A tryptophan sits on a helix of the target, a BON domain-containing protein from Hyphomicrobiales, with a phenylalanine beside it and alanines and acidic residues nearby. A 92-residue minibinder was modelled against this surface. All structures and binding effects described here were computed, and none was measured.

Target sequence: MAWWIPGSRDVINGIAVTPPEQDAPILVEEAVRLALEKDPLVDAAQVRVGVRRRVVRLTGWTKTEAIRAAAEADAWFVFSVDDVINEIEVGS

Starting binder: SIIYTYGLSEEELKKVEDIAKKVKKVGKGDEVPLENGTYIKKSENTHLFEIDNLKIAIKIDKENGTLEVIVRKIDDDGNPIGIAIMIIDDLQ

This is the structural model for those sequences.
């Protein structure tokens, strides 16, 4: 087993792939943001992501309810998310 | 009723709807039996699971007596190739 690879940023930063994998709010926030950016229905620039502990709060604006729901689903499927508070406003 | 759908067949949509109705019938803390699926996450008001290549998130809105259902169809590389968003209402 050789999951310690020289030159890896995760290893270089002293962060190992170990128990607090996504307990840190900044790591959860980054994972949610990446999920939103990958979702072709969601304009990630119009959605703000806040994380406290394992609760994700979504704010901002989407054009339709369908897009609002898609953004929320993206947050729910991130590992280590316990709850999602969806405060995104649906526009016109 | 279906709010938005893309890339899913009517058979896939009906399967999801039928499973979502079973979620409404199970008791607090119980899981819906999945024939060819795996539970990802469950809480009091949330059921997340995967059946075949469909990731399904179901959120129970006790105040309105509805279920919000979000389905992501995923290809072999993990890319979203389909989505459906539904609301299941007891009074229908």
């Amino acid at each position: 087993m050789a999951w310690w690879i020289p030159g890896s940023r995760d290893v270089i930063n002293g962060i190992a792939v170990t128990p607090p994998e996504q307990d840190a709010p900044i790591l959860v926030e980054e994972a949610v943001r990446l999920a939103l950016e990958k979702d072709p229905l969601v304009d990630a620039a119009q959605v703000r992501v806040g994380v406290r502990r394992r609760v994700v709060r979504l704010t901002g604006w989407t054009k339709t309810e369908a897009i609002r729901a898609a953004a929320e689903a993206d947050a729910w499927f991130v590992f280590s998310v316990d709850d999602v508070i969806n405060e995104i406003e649906v526009g016109s | 009723s279906i709010i938005y759908t893309y890339g899913l067949s009517e058979e896939e949509l009906k399967k999801v709807e039928d499973i979502a109705k079973k979620v409404k019938k199970v008791g607090k803390g119980d899981e819906v039996p999945l024939e060819n699926g795996t539970y990802i996450k469950k809480s009091e008001n949330t059921h997340l699971f995967e059946i075949d290549n469909l990731k399904i998130a179901i959120k129970i809105d006790k105040e309105n007596g509805t279920l919000e259902v979000i389905v992501r169809k995923i290809d072999d590389d993990g890319n979203p190739i389909g989505i459906a968003i539904m609301i299941i209402d007891d009074l229908q």

The binder's strands lay across the target's Ala69, Glu72, Ala73, Asp74, Trp76 and Phe77, while its loops reached Leu41 and Ala66. Each mutant was made from the best design so far, called the reference, and compared with it.

When we introduced Ile56Thr and Gly78Leu, we saw steady predicted binding. Binder residue 56, on the third strand, only grazed the target's Phe77 with either side chain, and the new loop leucine merely brushed the target's Lys38. The binder's Tyr4 and Lys59 lost some packing at no evident cost. Neither change was kept.

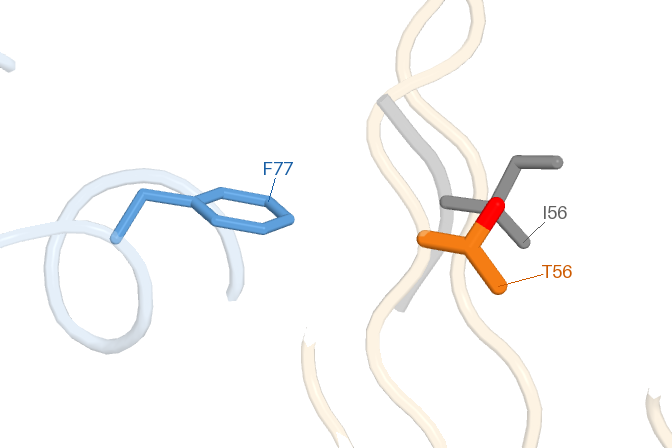
Close-up of Ile56Thr near the target's Phe77, with the old side chain in gray, the new one in orange and target residues in blue. In every panel, a dashed line is a polar contact in that particular model; the discussion ignores those that don't recur across predictions.

Given Lys59Tyr, the mutant was expected to fall short of the reference in binding. The lysine, also on the third strand, had leaned against the target's Glu72 and formed a salt bridge with it. Tyrosine is uncharged and much bulkier, and may have fitted poorly there, but the complex was too uncertain to show how.

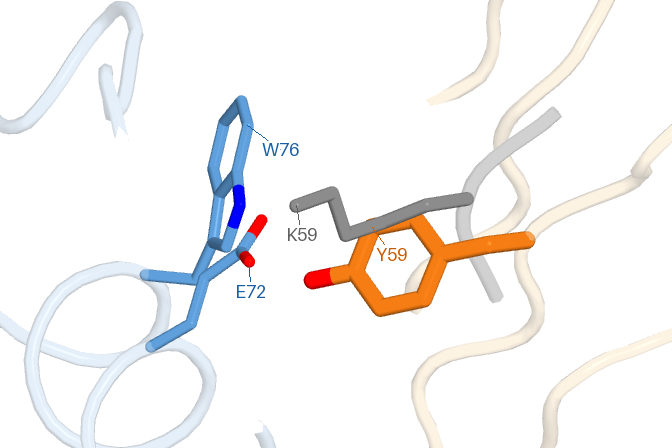
Close-up of Lys59Tyr with the target's Glu72 and Trp76.

With Thr46Leu, Arg72Tyr and Asn79Gln, the binder was predicted to grip the target worse. Its Thr46, on the second strand, had touched the target's Trp76; its Arg72, on the fourth, had paired with the target's Asp74; and its loop residue Asn79 had skimmed the target's Lys38. No dependable arrangement emerged. Losing the charge pair was one plausible cause, though the changes could not be separated.

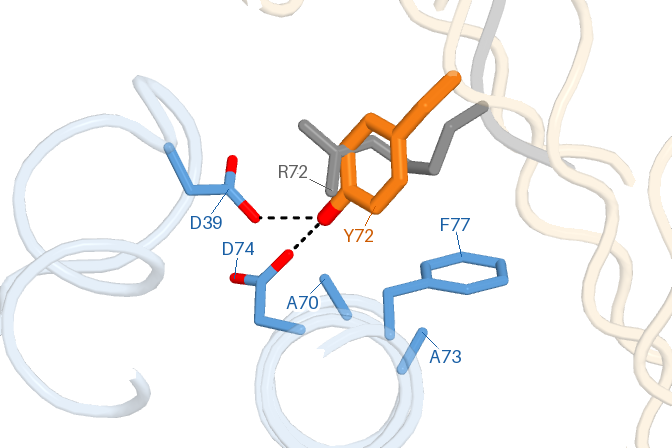
Close-up of Arg72Tyr with the target's Asp39, Ala70, Ala73, Asp74 and Phe77.

Relative to the reference, Arg72Lys did not appreciably alter the computed association. The lysine preserved the salt bridge to the target's Asp74, added one to Asp39 and rested against Ala73. Either long, positive side chain apparently suited this acidic patch, and the extra contacts brought no clear gain. Arginine stayed.

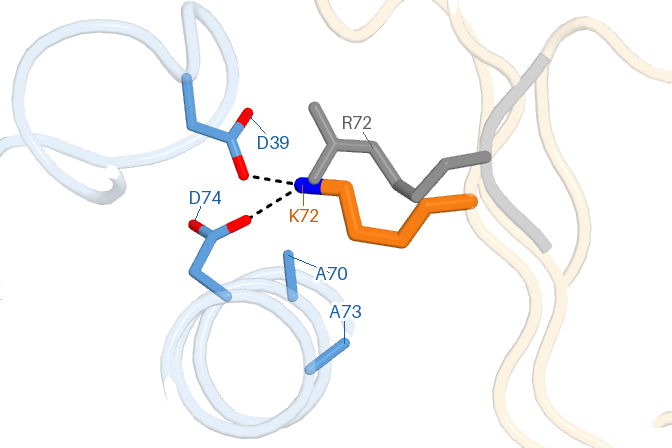
Close-up of Arg72Lys with the target's Asp39, Ala70, Ala73 and Asp74.

Engineered into the reference, Lys41Arg, Ile70Lys and Arg72Phe loosened predicted binding. The binder's Lys41, on the first strand, had hydrogen-bonded to the backbone of the target's Val81, and its Ile70, on the fourth, had covered the target's Ala69 and Ala73. The mutant could not be placed reliably. It put a charge where nonpolar surfaces had met and removed the one facing the target's Asp74, and either might have hurt.

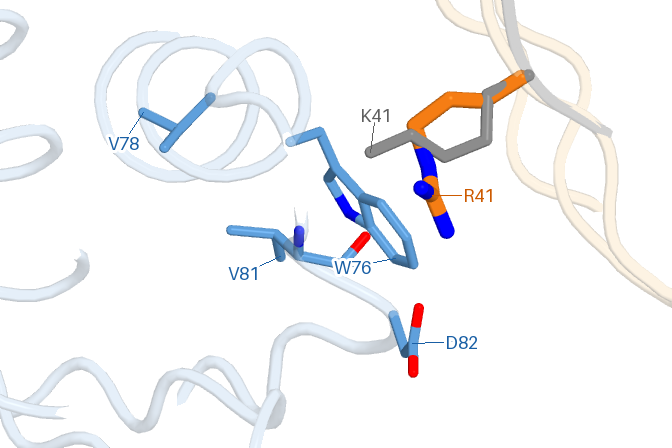
Close-up of Lys41Arg, laid onto the earlier design's pose, with the target's Trp76, Val78, Val81 and Asp82.

As a variant of the reference, the mutant carrying Ile70Ala and Arg72Asn was a weaker binder in the prediction. Its position on the target was again unresolved. Alanine offers little to cover the target's Ala69 and Ala73, and the short, neutral asparagine cannot form a salt bridge with Asp74, so both changes were suspects.

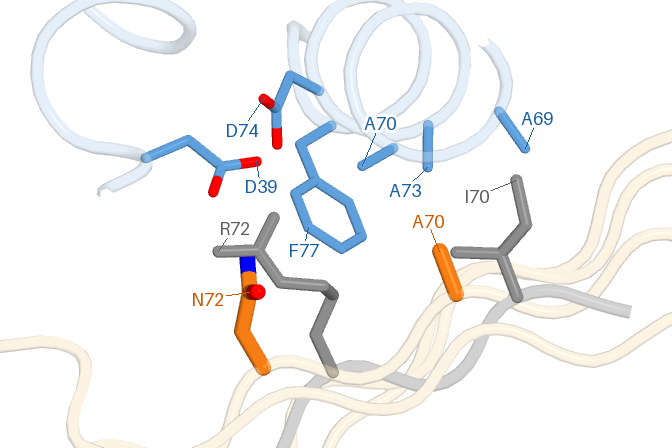
Close-up of Ile70Ala and Arg72Asn with the target's Asp39, Ala69, Ala70, Ala73, Asp74 and Phe77.

When we introduced Lys59Gln, computed binding held about level. The model gave no trustworthy geometry, so this tie deserved caution. Glutamine cannot keep the salt bridge to the target's Glu72, which suggested that lost charge alone did not explain the tyrosine result. A slender, flexible side chain may have mattered more. Lysine was retained.

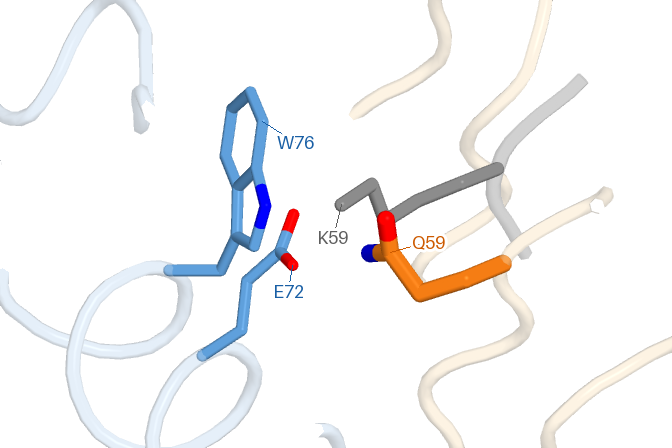
Close-up of Lys59Gln with the target's Glu72 and Trp76.

Given Thr46Ile and Ala57Leu, the mutant was expected to surpass the reference by a wide margin. Isoleucine kept the threonine's contact with the target's Trp76 while replacing a hydroxyl with hydrocarbon. On the third strand, Ala57 had touched the target's Phe77, whereas leucine reached Ala73 and Trp76. The binder shifted: its Lys42 took over from its Lys41 at the backbone of the target's Val81, and its Glu68 left the like-charged target Glu72. Fuller nonpolar packing around the tryptophan probably helped, though neither change was tested alone. This mutant became the reference.

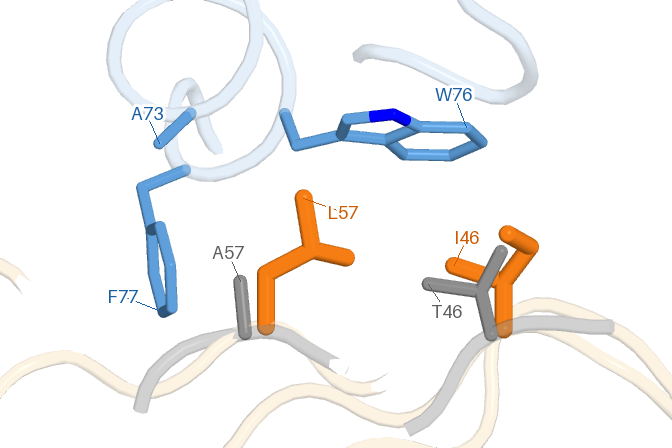
Close-up of Ala57Leu and Thr46Ile with the target's Ala73, Trp76 and Phe77.

With Ile46Val and Asn79Leu, the binder was modelled to grip the target about the same. Valine, which like isoleucine branches at its beta carbon, still met the target's Trp76. The loop leucine made fuller contact with the target's Lys38 than asparagine had, without a net benefit. Neither change was carried forward.

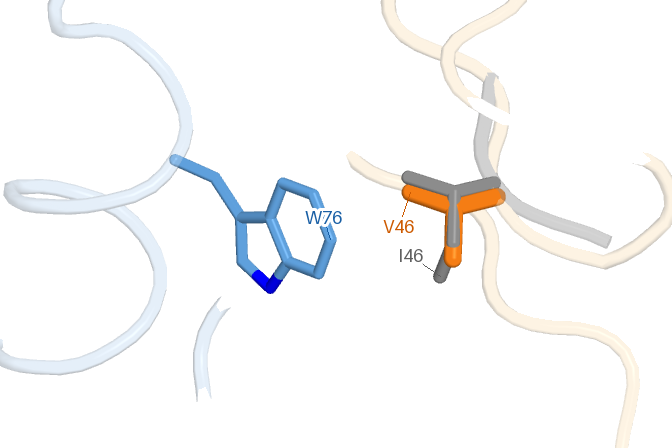
Close-up of Ile46Val with the target's Trp76.

Relative to the reference, Lys55Met and Arg72Val greatly weakened the predicted association. On the third strand, methionine lay against the target's Phe77 as lysine had. The binder's Arg72 had by now been bridging to the target's Asp39 and Asp74 and touching Ala70 and Ala73; valine gave all this up and met Phe77 instead. The binder moved, and its Lys42 and Leu48 came off the target's Trp76. The arginine may have been holding it in register, although the methionine could not be cleared.

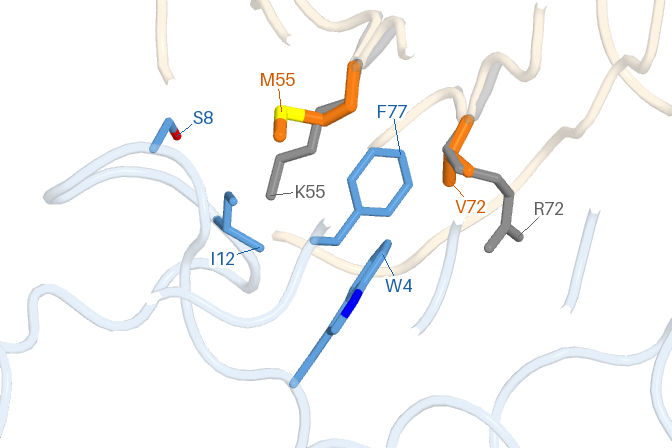
Close-up of Arg72Val and Lys55Met, with the old binder laid onto the new pose, showing the target's Trp4, Ser8, Ile12 and Phe77.

Engineered into the reference, Val32Ile, Leu57Tyr and Asp89Pro sharply loosened computed binding. Tyrosine kept the leucine's contacts with the target's Ala73 and Trp76 and added a hydrogen bond to Glu72. Binder residues 32, in a loop, and 89, on the fifth strand, made no lasting target contact before or after. The contacts did not readily explain so large a loss. The ring may have crowded the interface, or proline, which lacks a backbone NH, may have disturbed its strand.

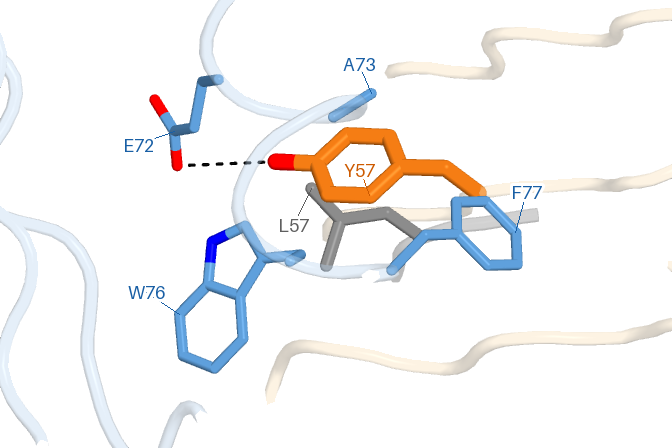
Close-up of Leu57Tyr with the target's Glu72, Ala73, Trp76 and Phe77.

As a variant of the reference, the mutant with Ile56Trp, Leu57Lys and Arg72Thr was predicted to be a far weaker binder. No credible placement was found. It put a large ring at a position that had scarcely reached the target's Phe77, a charge where leucine had met Ala73 and Trp76, and a short neutral residue opposite Asp39 and Asp74. Any of these could have contributed.

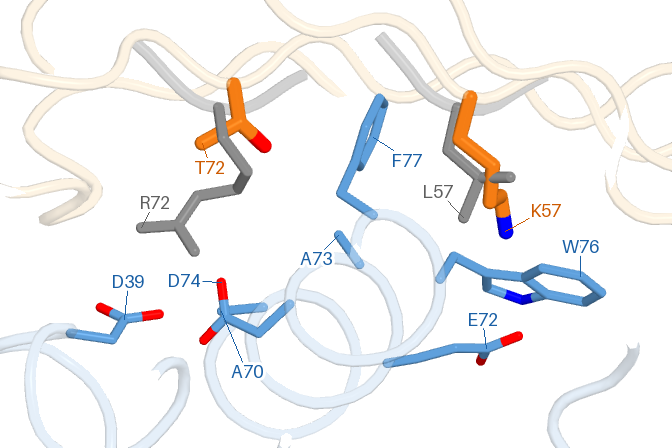
Close-up of Leu57Lys and Arg72Thr, laid onto the earlier design's pose, with the target's Asp39, Ala70, Glu72, Ala73, Asp74, Trp76 and Phe77.

When we introduced Ile83Leu, we saw tighter predicted binding. In this binder loop, isoleucine had touched the target's Leu41 and Ala70. Leucine kept both and also reached Ala66, while the binder's Pro80 settled against the target's Lys38. The two side chains are isomers, so the gain probably came from a shape better matched to this nonpolar patch. The mutant became the reference.

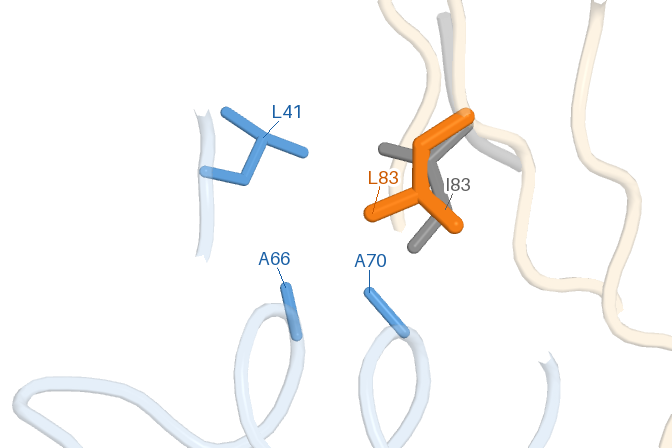
Close-up of Ile83Leu with the target's Leu41, Ala66 and Ala70.

Given Glu35Lys, Glu44Asp and Ile85Glu, the mutant was expected to outdo the reference in binding. None of the new side chains held a steady target contact. Binder loop residues 35 and 44 had made none before, and residue 85, on the fifth strand, gave up its packing against the target's Ala66 and Ala69. Elsewhere, the binder's Lys42 gained hydrogen bonds to the backbone of the target's Trp76, Val78 and Phe79. Carbonyls at a helix end suit a lysine's positive charge, so the benefit may have been indirect, with no single change identifiable as its source. All three entered the reference.

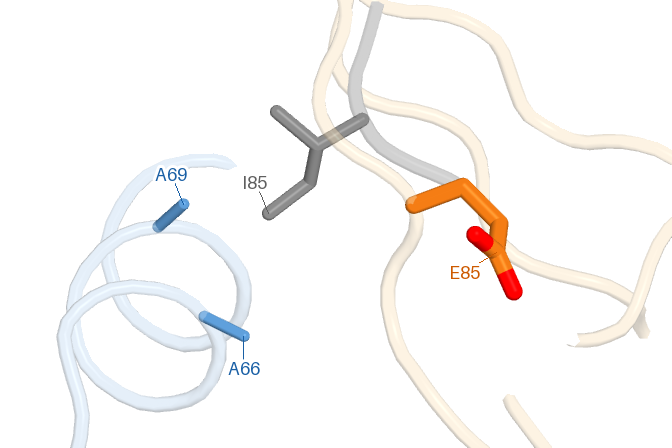
Close-up of Ile85Glu with the target's Ala66 and Ala69.

With Ile46Leu, the binder was predicted to grip the target much worse. Leucine still touched the target's Trp76, and the only contact lost was between the binder's Ala84 and the target's Ala66, which hardly explained the drop. Threonine, isoleucine and valine had all been tolerated here, and all are beta-branched, whereas both leucine mutants fared badly. Such branching favors strands and may have positioned the side chain better against the ring.

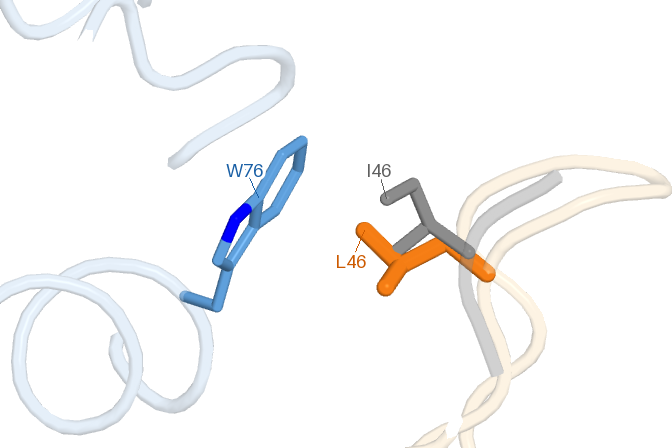
Close-up of Ile46Leu with the target's Trp76.

Relative to the reference, Ala84Gln markedly weakened the modelled association. The small loop alanine had nestled against the target's Ala66, while glutamine lay against Ala70 and the binder shifted. Its Lys42 lost the hydrogen bond to the target's Trp76 backbone, its Arg72 left Leu41, and its Met86 left Glu65. New contacts with the target's Phe77 and Lys38 did not compensate. There was probably too little room for a long, polar side chain.

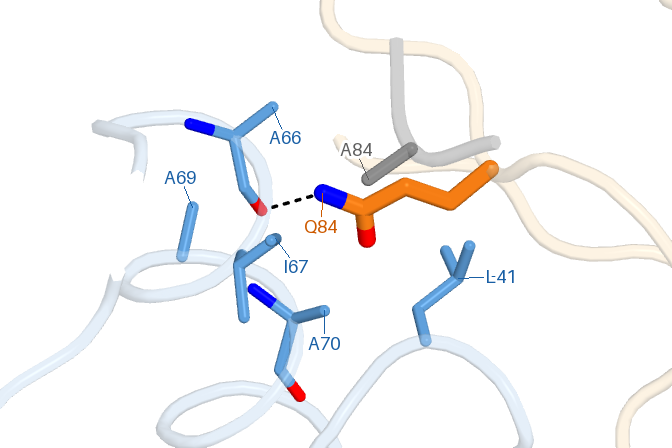
Close-up of Ala84Gln with the target's Leu41, Ala66, Ile67, Ala69 and Ala70.

Engineered into the reference, Phe49Val preserved predicted binding. Both side chains, on the second strand, made only marginal contact with the target's Phe77, so the ring seemed to contribute little to the interface. The change was not kept.

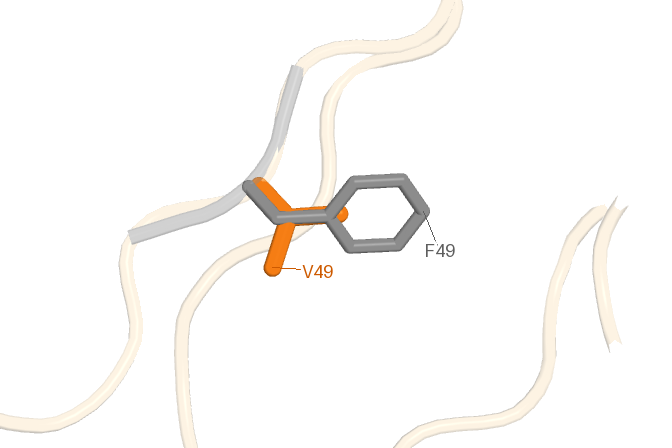
Close-up of Phe49Val, with no target residue near enough to be drawn.

The best design overall carried Glu35Lys, Glu44Asp, Thr46Ile, Ala57Leu, Ile83Leu and Ile85Glu. It was predicted to bind far better than the starting binder, with a confidently modelled interface.

Final binder: SIIYTYGLSEEELKKVEDIAKKVKKVGKGDEVPLKNGTYIKKSDNIHLFEIDNLKILIKIDKENGTLEVIVRKIDDDGNPIGLAEMIIDDLQ

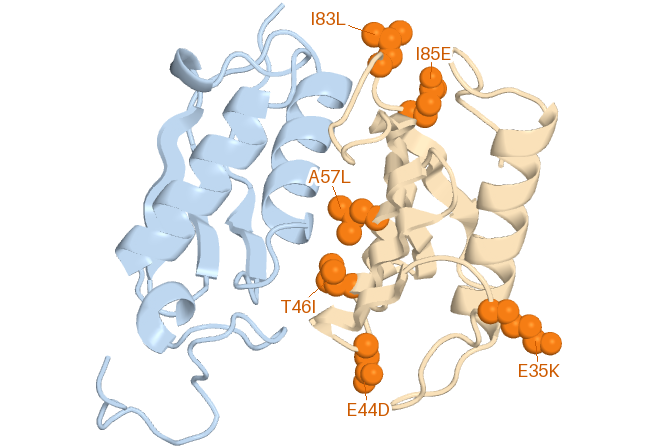
The whole final complex, with the target in pale blue, the binder in pale orange and the side chains that differ from the start as orange spheres.

The predictions favored nonpolar cover for the target's Ala73, Trp76 and Phe77, supplied by a beta-branched residue at binder position 46, leucines at 48 and 57, and the hydrocarbon stem of Lys55. Positive side chains flanked this core: the binder's Lys42 bonded to the target backbone from Trp76 to Val81, and its Arg72, for which lysine had served equally well, ended up paired with the target's Asp39. The binder's Lys59 met the target's Glu72, though its charge seemed less essential. Around the target's Ala66 and Ala69, the favored design used the small Ala84 alongside Ile70 and Met86. Leucine was preferred at binder position 83, although it was not among the final model's steady contacts.

The predictions argued against leucine at binder position 46, tyrosine at 59 and glutamine at 84, each tested alone. On the weaker evidence of combined changes, they also disfavored a neutral residue at 72, tyrosine or lysine at 57, and alanine or lysine at 70.